# Shaping a nanobody against a bacterial plasmid stabilization protein

The target is a bacterial plasmid stabilization protein: MSKYKIFETNRFLDDLEDVGSNLRKKIYNKIQNYAYPQLKINPYYGQNIKKLINYDPPTWRYRIGDYRLFYEIEQKENIIYIIAIEIRHKAY

The starting nanobody, numbered sequentially along its chain: EVQLVESGGGLVQAGGSLRLFCAASGFTFSKATMAWLRQAPGKRREWVAYIQQLEGTAYADSVRDRFTISRDNAKNTVSLQMNSLKPEDTAIYFCAANTTRRFPPRSLVDVFDHWGQGTQVTVSS

Folding the sequences together gives this model.
């Protein structure tokens, strides 16, 4: 049973838009099918999850293939703010 | 000028249904996250539901499975179907939009940079 809700910030949506329409669809499908279901259950711990050092507010990273999804957790309402996505490789 | 105009509020018996509508103008509607929030007498404003640019939805636990948010990008409208209404749902309901904010706020209520004037929903026993 999922405890958390996803809120996609405009920064994340802008990052997605920058990667081009075909790649964007593939990335987002992976996020929806793999990352979000896991994060909705436990965004603090699990495979592909790391808490980043020296971030204020505290920030986590979810690794999915060549991409890194960054998020913050709002504990009062159990909201996961998806704040950015980065591509680690030089492919477009 | 950004405008959000709510309609569809009113008085309804417990167990009944209402559908709220919000007409939006003055911004690129299809790129905004749209939401319904509510404020009951003597309480803080709380989020009810939101629908994102890519059409993902979320609901507050108190309304899950009873309320449905939807958007129509062709008409620039967002709506809230409210079923199985309870007296605790009595509140002013606000349409809200996140059009420009890029960083997460300290609370979800603060994410939204534009608000309507609200529509009263009253659920009697």
């Amino acid at each position: 049973m999922s405890k958390y809700k996803i809120f996609e910030t405009n920064r994340f949506l802008d990052d997605l838009e920058d990667v081009g329409s075909n790649l964007r669809k593939k990335i987002y499908n992976k996020i929806q099918n793999y990352a979000y279901p896991q994060l909705k259950i436990n965004p603090y711990y699990g495979q592909n999850i790391k808490k980043l050092i020296n971030y204020d507010p505290p920030t986590w990273r979810y690794r999915i293939g060549d991409y890194r999804l960054f998020y913050e957790i709002e504990q009062k309402e159990n909201i996961i703010y998806i704040i950015a996505i980065e591509i680690r490789h030089k492919a477009y | 000028e950004v405008q959000l105009v709510e309609s569809g509020g009113g008085l309804v018996q417990a167990g009944g249904s209402l559908r709220l509508f919000c007409a939006a103008s003055g911004f690129t509607f299809s790129k905004a996250t749209m939401a319904w929030l509510r404020q009951a007498p003597g309480k803080r404003r709380e989020w009810v539901a939101y629908i994102q640019q890519l059409e993902g939805t979320a609901y507050a636990d108190s309304v899950r499975d009873r309320f449905t948010i939807s958007r129509d990008n062709a008409k620039n409208t967002v709506s809230l179907q409210m079923n199985s209404l309870k007296p605790e749902d009595t509140a002013i309901y606000f349409c809200a939009a996140n059009t420009t904010r890029r960083f997460p706020p300290r609370s979800l209520v603060d994410v939204f940079d534009h608000w309507g004037q609200g529509t009263q929903v009253t659920v009697s026993s």

All structures and binding changes described here are computational predictions, and none has been confirmed by measurement.

## CDR1 and CDR3 at target Phe7 and Asp14

What happens if the nanobody takes two substitutions, Thr33 to Val in CDR1 and Arg102 to Gln in CDR3? The pair comes out far behind the starting design in the prediction. Originally, Thr33 rests against target Phe7, while Arg102 forms a salt bridge with target Asp14 and lies against the like-charged target Arg11. Glutamine would relieve that repulsion but give up the salt bridge, and valine removes a hydroxyl. The variant cannot be placed reliably on the target, so the cause stays open. The starting design remains the incumbent, the best so far, on which the next step builds.

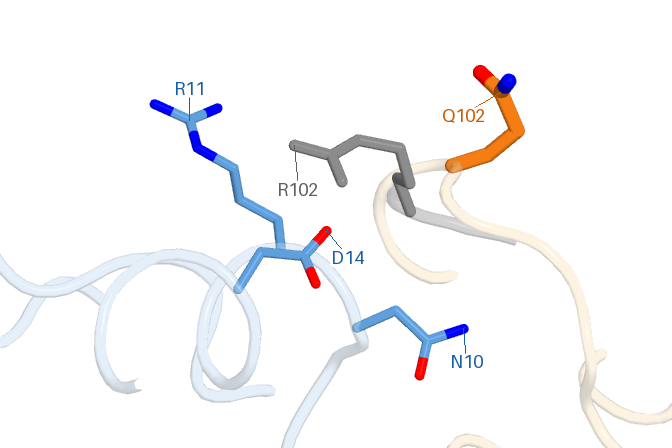
Arg102 to Gln is shown near target Asn10, Arg11 and Asp14, with the old side chain gray, the new one orange and the target's residues blue. Here and below, any dashes link polar atoms that lie close in one sampled model; only those that persist from model to model count as bonds in the text.

## CDR2 at the backbone of target Ile6

How does the binder fare with Tyr50 to Ser in CDR2 and Arg101 to Tyr in CDR3? This step is strongly disfavored by the calculation. In the incumbent, Tyr50 hydrogen bonds to the backbone of target Ile6 and lays its ring against target Ile6 and Phe7. Arg101 bonds to target Asn10 through its own backbone, which another residue could in principle do. That casts suspicion on the short serine, though no dependable model of the complex emerges.

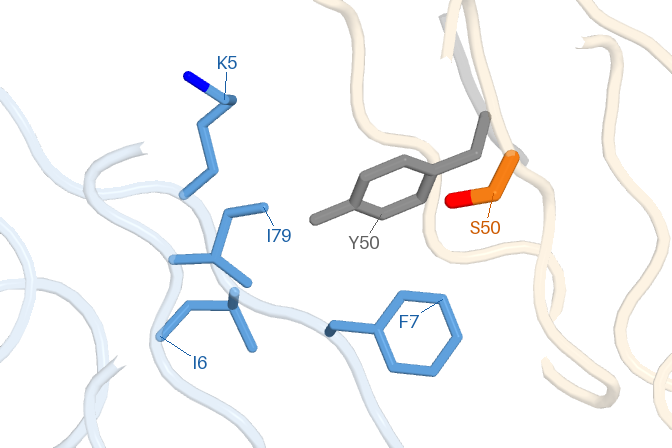
Tyr50 to Ser is shown beside target Lys5, Ile6, Phe7 and Ile79.

What about Tyr50 to Lys, on its own? It is expected to reduce affinity greatly. Lysine is long but has neither the flat ring nor the hydroxyl, and it would bring a positive charge near target Lys5. No convincing bound arrangement is found, so the chemical explanation is an inference, but here the loss does belong to position 50.

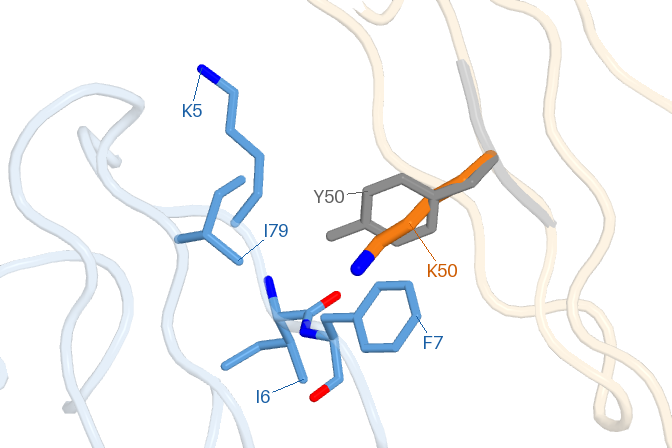
Tyr50 to Lys is overlaid on the earlier design's pose, with target Lys5, Ile6, Phe7 and Ile79.

## CDR3 over target Tyr81 and Ile83

Which way do Phe103 to Leu and Pro105 to Arg, both in CDR3, move the design? Together they are predicted to boost binding greatly, and both enter the incumbent. Phe103 has no lasting contact with the target, whereas Leu103 settles against target Thr9 and Ile83. Pro105 touches target Tyr81, but Arg105 finds no regular partner.

Nearby, the backbone hydrogen bond to target Asn10 passes from binder Arg101 to Thr100, and binder Arg101 replaces Arg102 beside target Arg11. A branched aliphatic side chain may fit this patch better than a ring, and removing a proline may let the loop rearrange. Neither substitution can claim the gain alone.

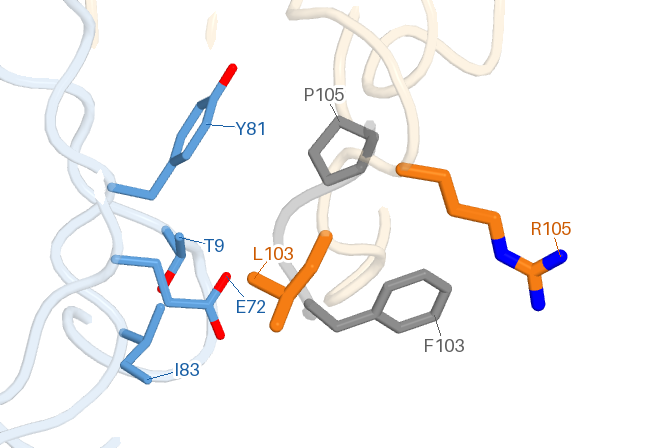
Phe103 to Leu and Pro105 to Arg are shown with target Thr9, Glu72, Tyr81 and Ile83.

## CDR2 at the backbone of target Glu8

What follows from Gln52 to Trp in CDR2 with Thr100 to Ser in CDR3? The result is far inferior to the new incumbent by the score. Gln52 lies along target Phe7 and Glu8 and hydrogen bonds to the backbone of the latter. Serine could presumably keep the backbone bond that Thr100 makes to target Asn10, so the bulky tryptophan is the likelier problem. The variant's position is too uncertain to check this.

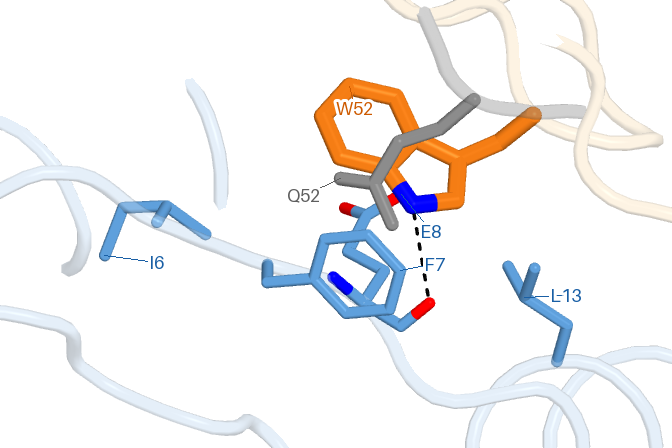
Gln52 to Trp is shown among target Ile6, Phe7, Glu8 and Leu13.

And if the only substitution is Gln52 to Asn? The variant comes out behind in the prediction. Asn52 still hydrogen bonds to target Glu8, but no longer to its backbone, and it leaves target Phe7 for Leu13. The nanobody shifts: its Thr33 and Gln53 gain hydrogen bonds, while its Trp47 loses target Glu77 and Ile79 and its Leu54 loses target Tyr28. An amide shorter by one methylene apparently cannot hold the original arrangement.

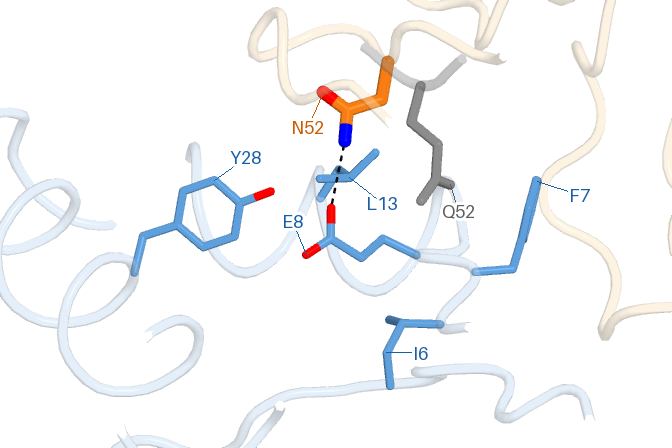
Gln52 to Asn is shown with target Ile6, Phe7, Glu8, Leu13 and Tyr28.

## Around the target strand from Lys5 to Glu8

Where does Thr33 to Val lead when paired with Leu108 to Arg in CDR3? The combination is predicted to diminish binding sharply. Both original residues touch target Phe7, and Leu108 also meets target Ile79 and bonds through its backbone to target Tyr81. A charged group plausibly suits this hydrophobic patch poorly. However, there is no trustworthy bound model, and Val33 may share the blame.

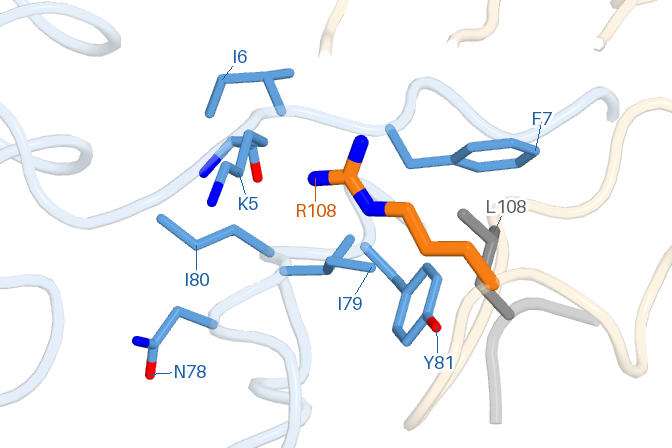
Leu108 to Arg is overlaid on the earlier design's pose, near target Phe7, Ile79 and Tyr81.

What does Gly56 to Leu do in CDR2? It is expected to enhance affinity, and it joins the incumbent. Glycine has no side chain and makes no persistent contact here, while leucine reaches target Ile6, Glu8 and Tyr36. Elsewhere, binder Trp47 and Leu108 let go of target Ile79, and the hydrogen bond to target Glu77 passes from Trp47 to the Leu108 backbone. Since this substitution is isolated, it earns the credit, probably by covering nonpolar surface that was unused.

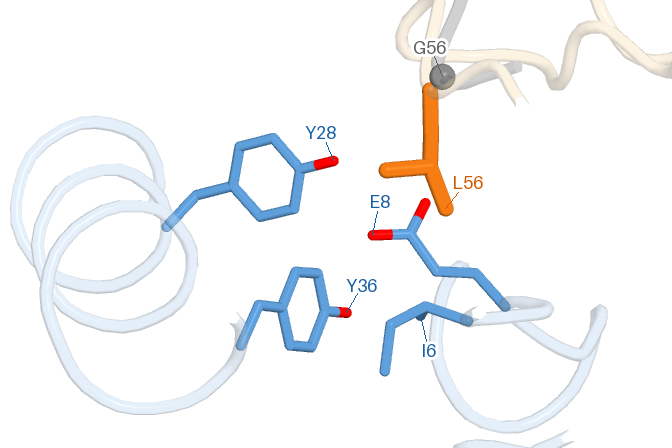
Gly56 to Leu is shown with target Ile6, Glu8, Tyr28 and Tyr36.

How does Tyr50 to Phe compare with this incumbent? It is disfavored by the calculation. The phenylalanine ring sits against target Ile6 and Phe7, but the hydrogen bond to the Ile6 backbone disappears with the hydroxyl. Set beside the much larger loss with lysine, this suggests that ring and hydroxyl each contribute.

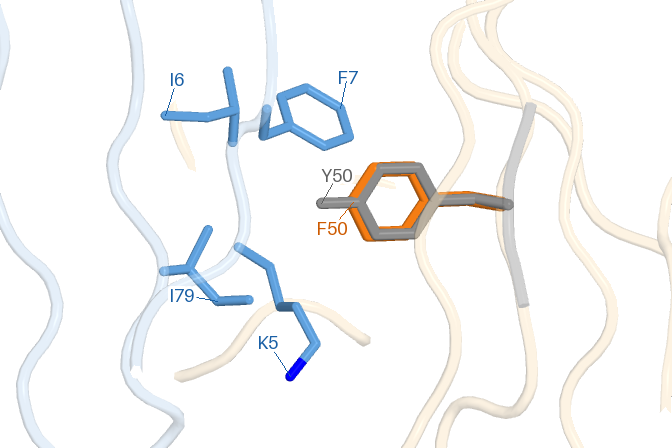
Tyr50 to Phe is shown next to target Lys5, Ile6, Phe7 and Ile79.

What would you expect from Ala58 to Gly in CDR2 together with Leu108 to Thr? They fall far behind in the prediction. In the incumbent, Ala58 touches target Lys5, and Leu108 now leans on target Phe7 and Tyr81. Both substitutions strip away nonpolar surface, which could explain why no well-defined complex results, but their shares cannot be separated.

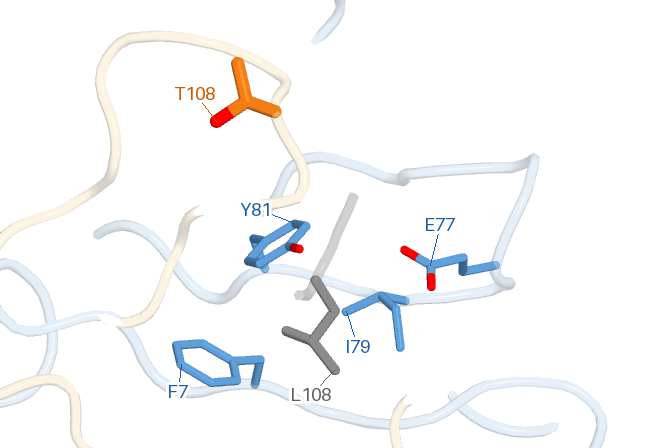
Leu108 to Thr is overlaid on the earlier design's pose, with target Phe7, Glu77, Ile79 and Tyr81.

What if CDR2 receives Gln52 to Ala and Leu56 to Ile? Affinity is expected to drop steeply. Ala52 cannot make the side-chain bond to the backbone of target Glu8 and only grazes target Leu13. Ile56 meets target Tyr28 instead of leucine's partners. New hydrogen bonds form to target Asn10 and Asp14, but binder Thr33, Trp47 and Leu54 lose their hold on target Phe7, Lys5 and Leu13, respectively. As with Asn52, polar gains elsewhere seem unable to repay what is lost.

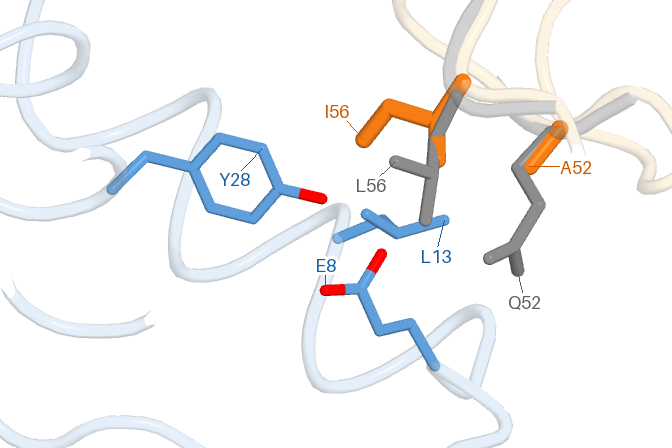
Leu56 to Ile and Gln52 to Ala are shown with target Glu8, Leu13 and Tyr28, the old binder overlaid on the new pose.

How do Tyr50 to Phe and Leu56 to Met perform together? They are inferior to the incumbent by the score. Met56 keeps leucine's contacts with target Ile6, Glu8 and Tyr36, while Phe50 again lacks the bond to the target backbone. Binder Asn98 and Val111 pick up some packing, and Trp47 takes back the bond to target Glu77. Phe50 alone is already unfavorable, so this step says little against methionine.

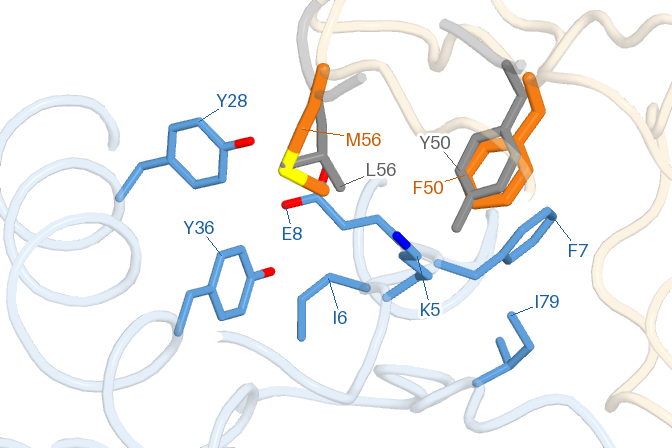
Leu56 to Met and Tyr50 to Phe are shown around target Ile6, Phe7, Glu8 and Tyr36.

What is the effect of Leu108 to Gly alone? The calculation disfavors it heavily. Glycine retains a backbone that could bond to target Glu77, but offers nothing to set against the rings of target Phe7 and Tyr81. No reliable placement is found, which suggests that the leucine side chain is a hydrophobic anchor.

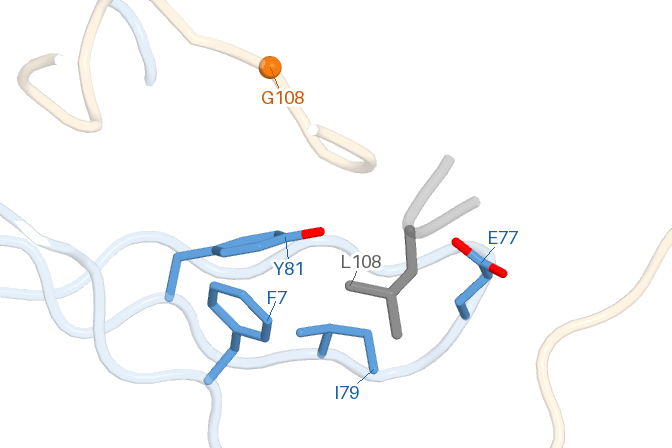
Leu108 to Gly is overlaid on the earlier design's pose, beside target Phe7, Glu77, Ile79 and Tyr81.

## CDR2 and CDR3 toward the target helix from Asn10 to Glu17

Where do Gln52 to Tyr and Arg101 to Ser leave the design? They leave it far behind in the prediction. Serine cannot keep the salt bridge that Arg101 now makes with target Asp14, and tyrosine puts a ring where the slender Gln52 reaches the backbone of target Glu8. Either change could matter, and the modelled complex is too doubtful to decide between them.

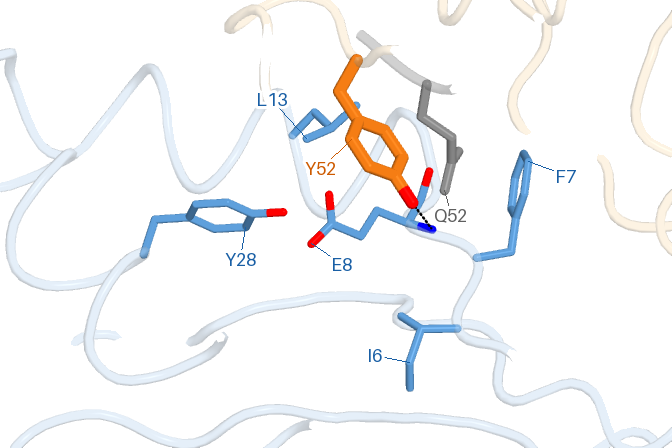
Gln52 to Tyr is shown with target Ile6, Phe7, Glu8, Leu13 and Tyr28.

What comes of Gln53 to Arg in CDR2 with Thr100 to Asn? The pair is favored by the calculation, and both substitutions are carried forward. Gln53 only touches target Leu13. Arg53 keeps that contact, hydrogen bonds to target Asn10 and forms salt bridges with target Asp14 and Glu17. Asn100 preserves the backbone bond to target Asn10, and binder Asn98 gains a bond to the same residue. A long, positive side chain facing an acidic helix surface is the natural explanation, although arginine is not tested alone.

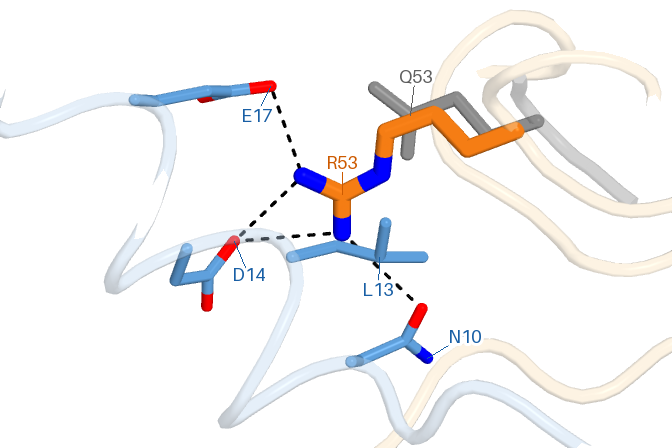
Gln53 to Arg is shown facing target Asn10, Leu13, Asp14 and Glu17.

How does the new incumbent respond to Arg53 to Lys and its neighbor Leu54 to Pro? Binding is predicted to diminish greatly. Lys53 keeps the charge but abandons arginine's partners for target Glu8 and Tyr28. Pro54 loses leucine's packing against target Leu13 and Tyr28, and binder Asn98 gives up a bond to target Asn10. Proline restricts the backbone and may redirect the loop, so lysine cannot be judged separately.

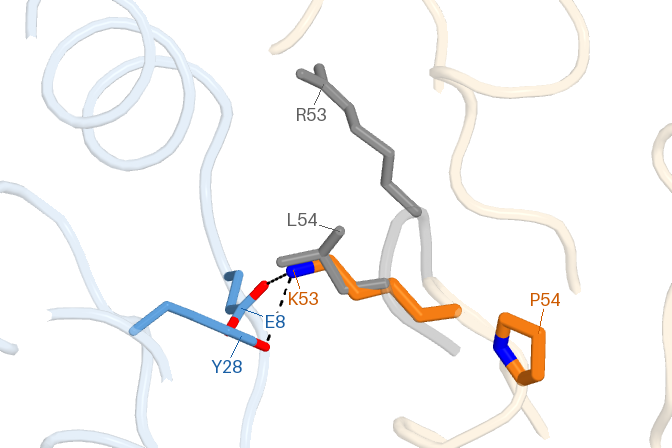
Arg53 to Lys and Leu54 to Pro are shown with target Glu8 and Tyr28, the old binder overlaid on the new pose.

## CDR3 at target Phe7, Ile79 and Tyr81

What about Leu108 to Arg combined with Val111 to Trp, both in CDR3? This step is far inferior by the score, and the incumbent stands. Arg108 leaves target Phe7 and Tyr81, touches target Ile79, and makes a salt bridge and a hydrogen bond with target Glu77. Where Val111 meets only target Phe7, Trp111 also reaches Ile79 and Tyr81, hydrogen bonding to the latter. Binder Pro104 replaces Thr33 against target Phe7.

These plentiful contacts do not readily explain so large a loss. Removing leucine from the aromatic patch is a possible cause, consistent with the other variants at position 108.

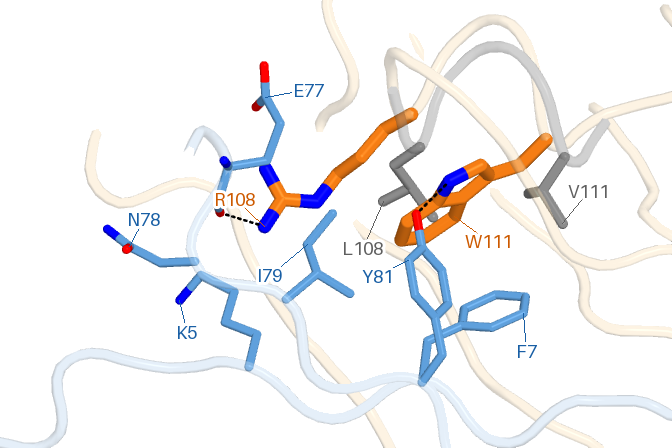
Leu108 to Arg and Val111 to Trp are shown with target Phe7, Glu77, Ile79 and Tyr81.

## The whole interface

The best design carries Gln53 to Arg, Gly56 to Leu, Thr100 to Asn, Phe103 to Leu and Pro105 to Arg. It comes out far ahead of the starting nanobody in the prediction, and its interface is modelled with confidence.

Its sequence is: EVQLVESGGGLVQAGGSLRLFCAASGFTFSKATMAWLRQAPGKRREWVAYIQRLELTAYADSVRDRFTISRDNAKNTVSLQMNSLKPEDTAIYFCAANTNRRLPRRSLVDVFDHWGQGTQVTVSS

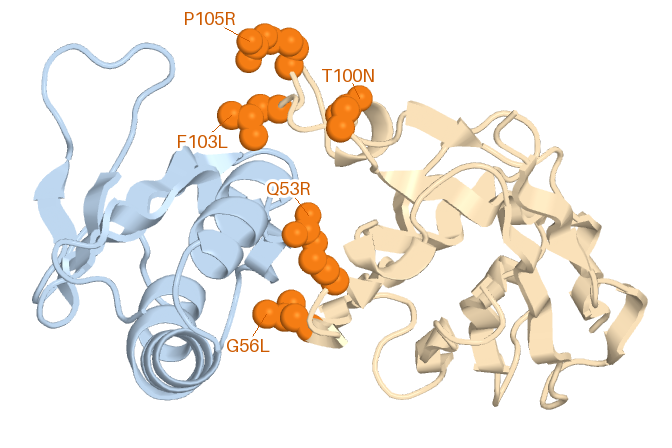
The whole final complex is shown with the target pale blue, the binder pale orange and the side chains that differ from the start as orange spheres.

So what does this target want from a binder? Along the target strand from Ile6 to Glu8, the predictions favor side chains that both pack closely and hydrogen bond to the backbone: tyrosine at binder position 50 and glutamine at 52. They also favor leucine at binder position 108, against target Phe7 and Tyr81, and at 56, against target Ile6 and Tyr36.

With less certainty, because the evidence comes from paired substitutions, they favor binder Arg53 facing target Asp14 and Glu17, Leu54 beside target Leu13 and Tyr28, and Leu103 over target Thr9 and Ile83. Binder Asn100 and Arg105 are retained, but their own contributions are unknown.

In the binder, the predictions argue against removing the ring or hydroxyl at 50, shortening or enlarging the side chain at 52, and putting a small or charged residue at 108. Valine at 33 and proline at 54 appear only in disfavored pairs and deserve caution. The favored designs add contacts while keeping Tyr50, Gln52 and Leu108 in place.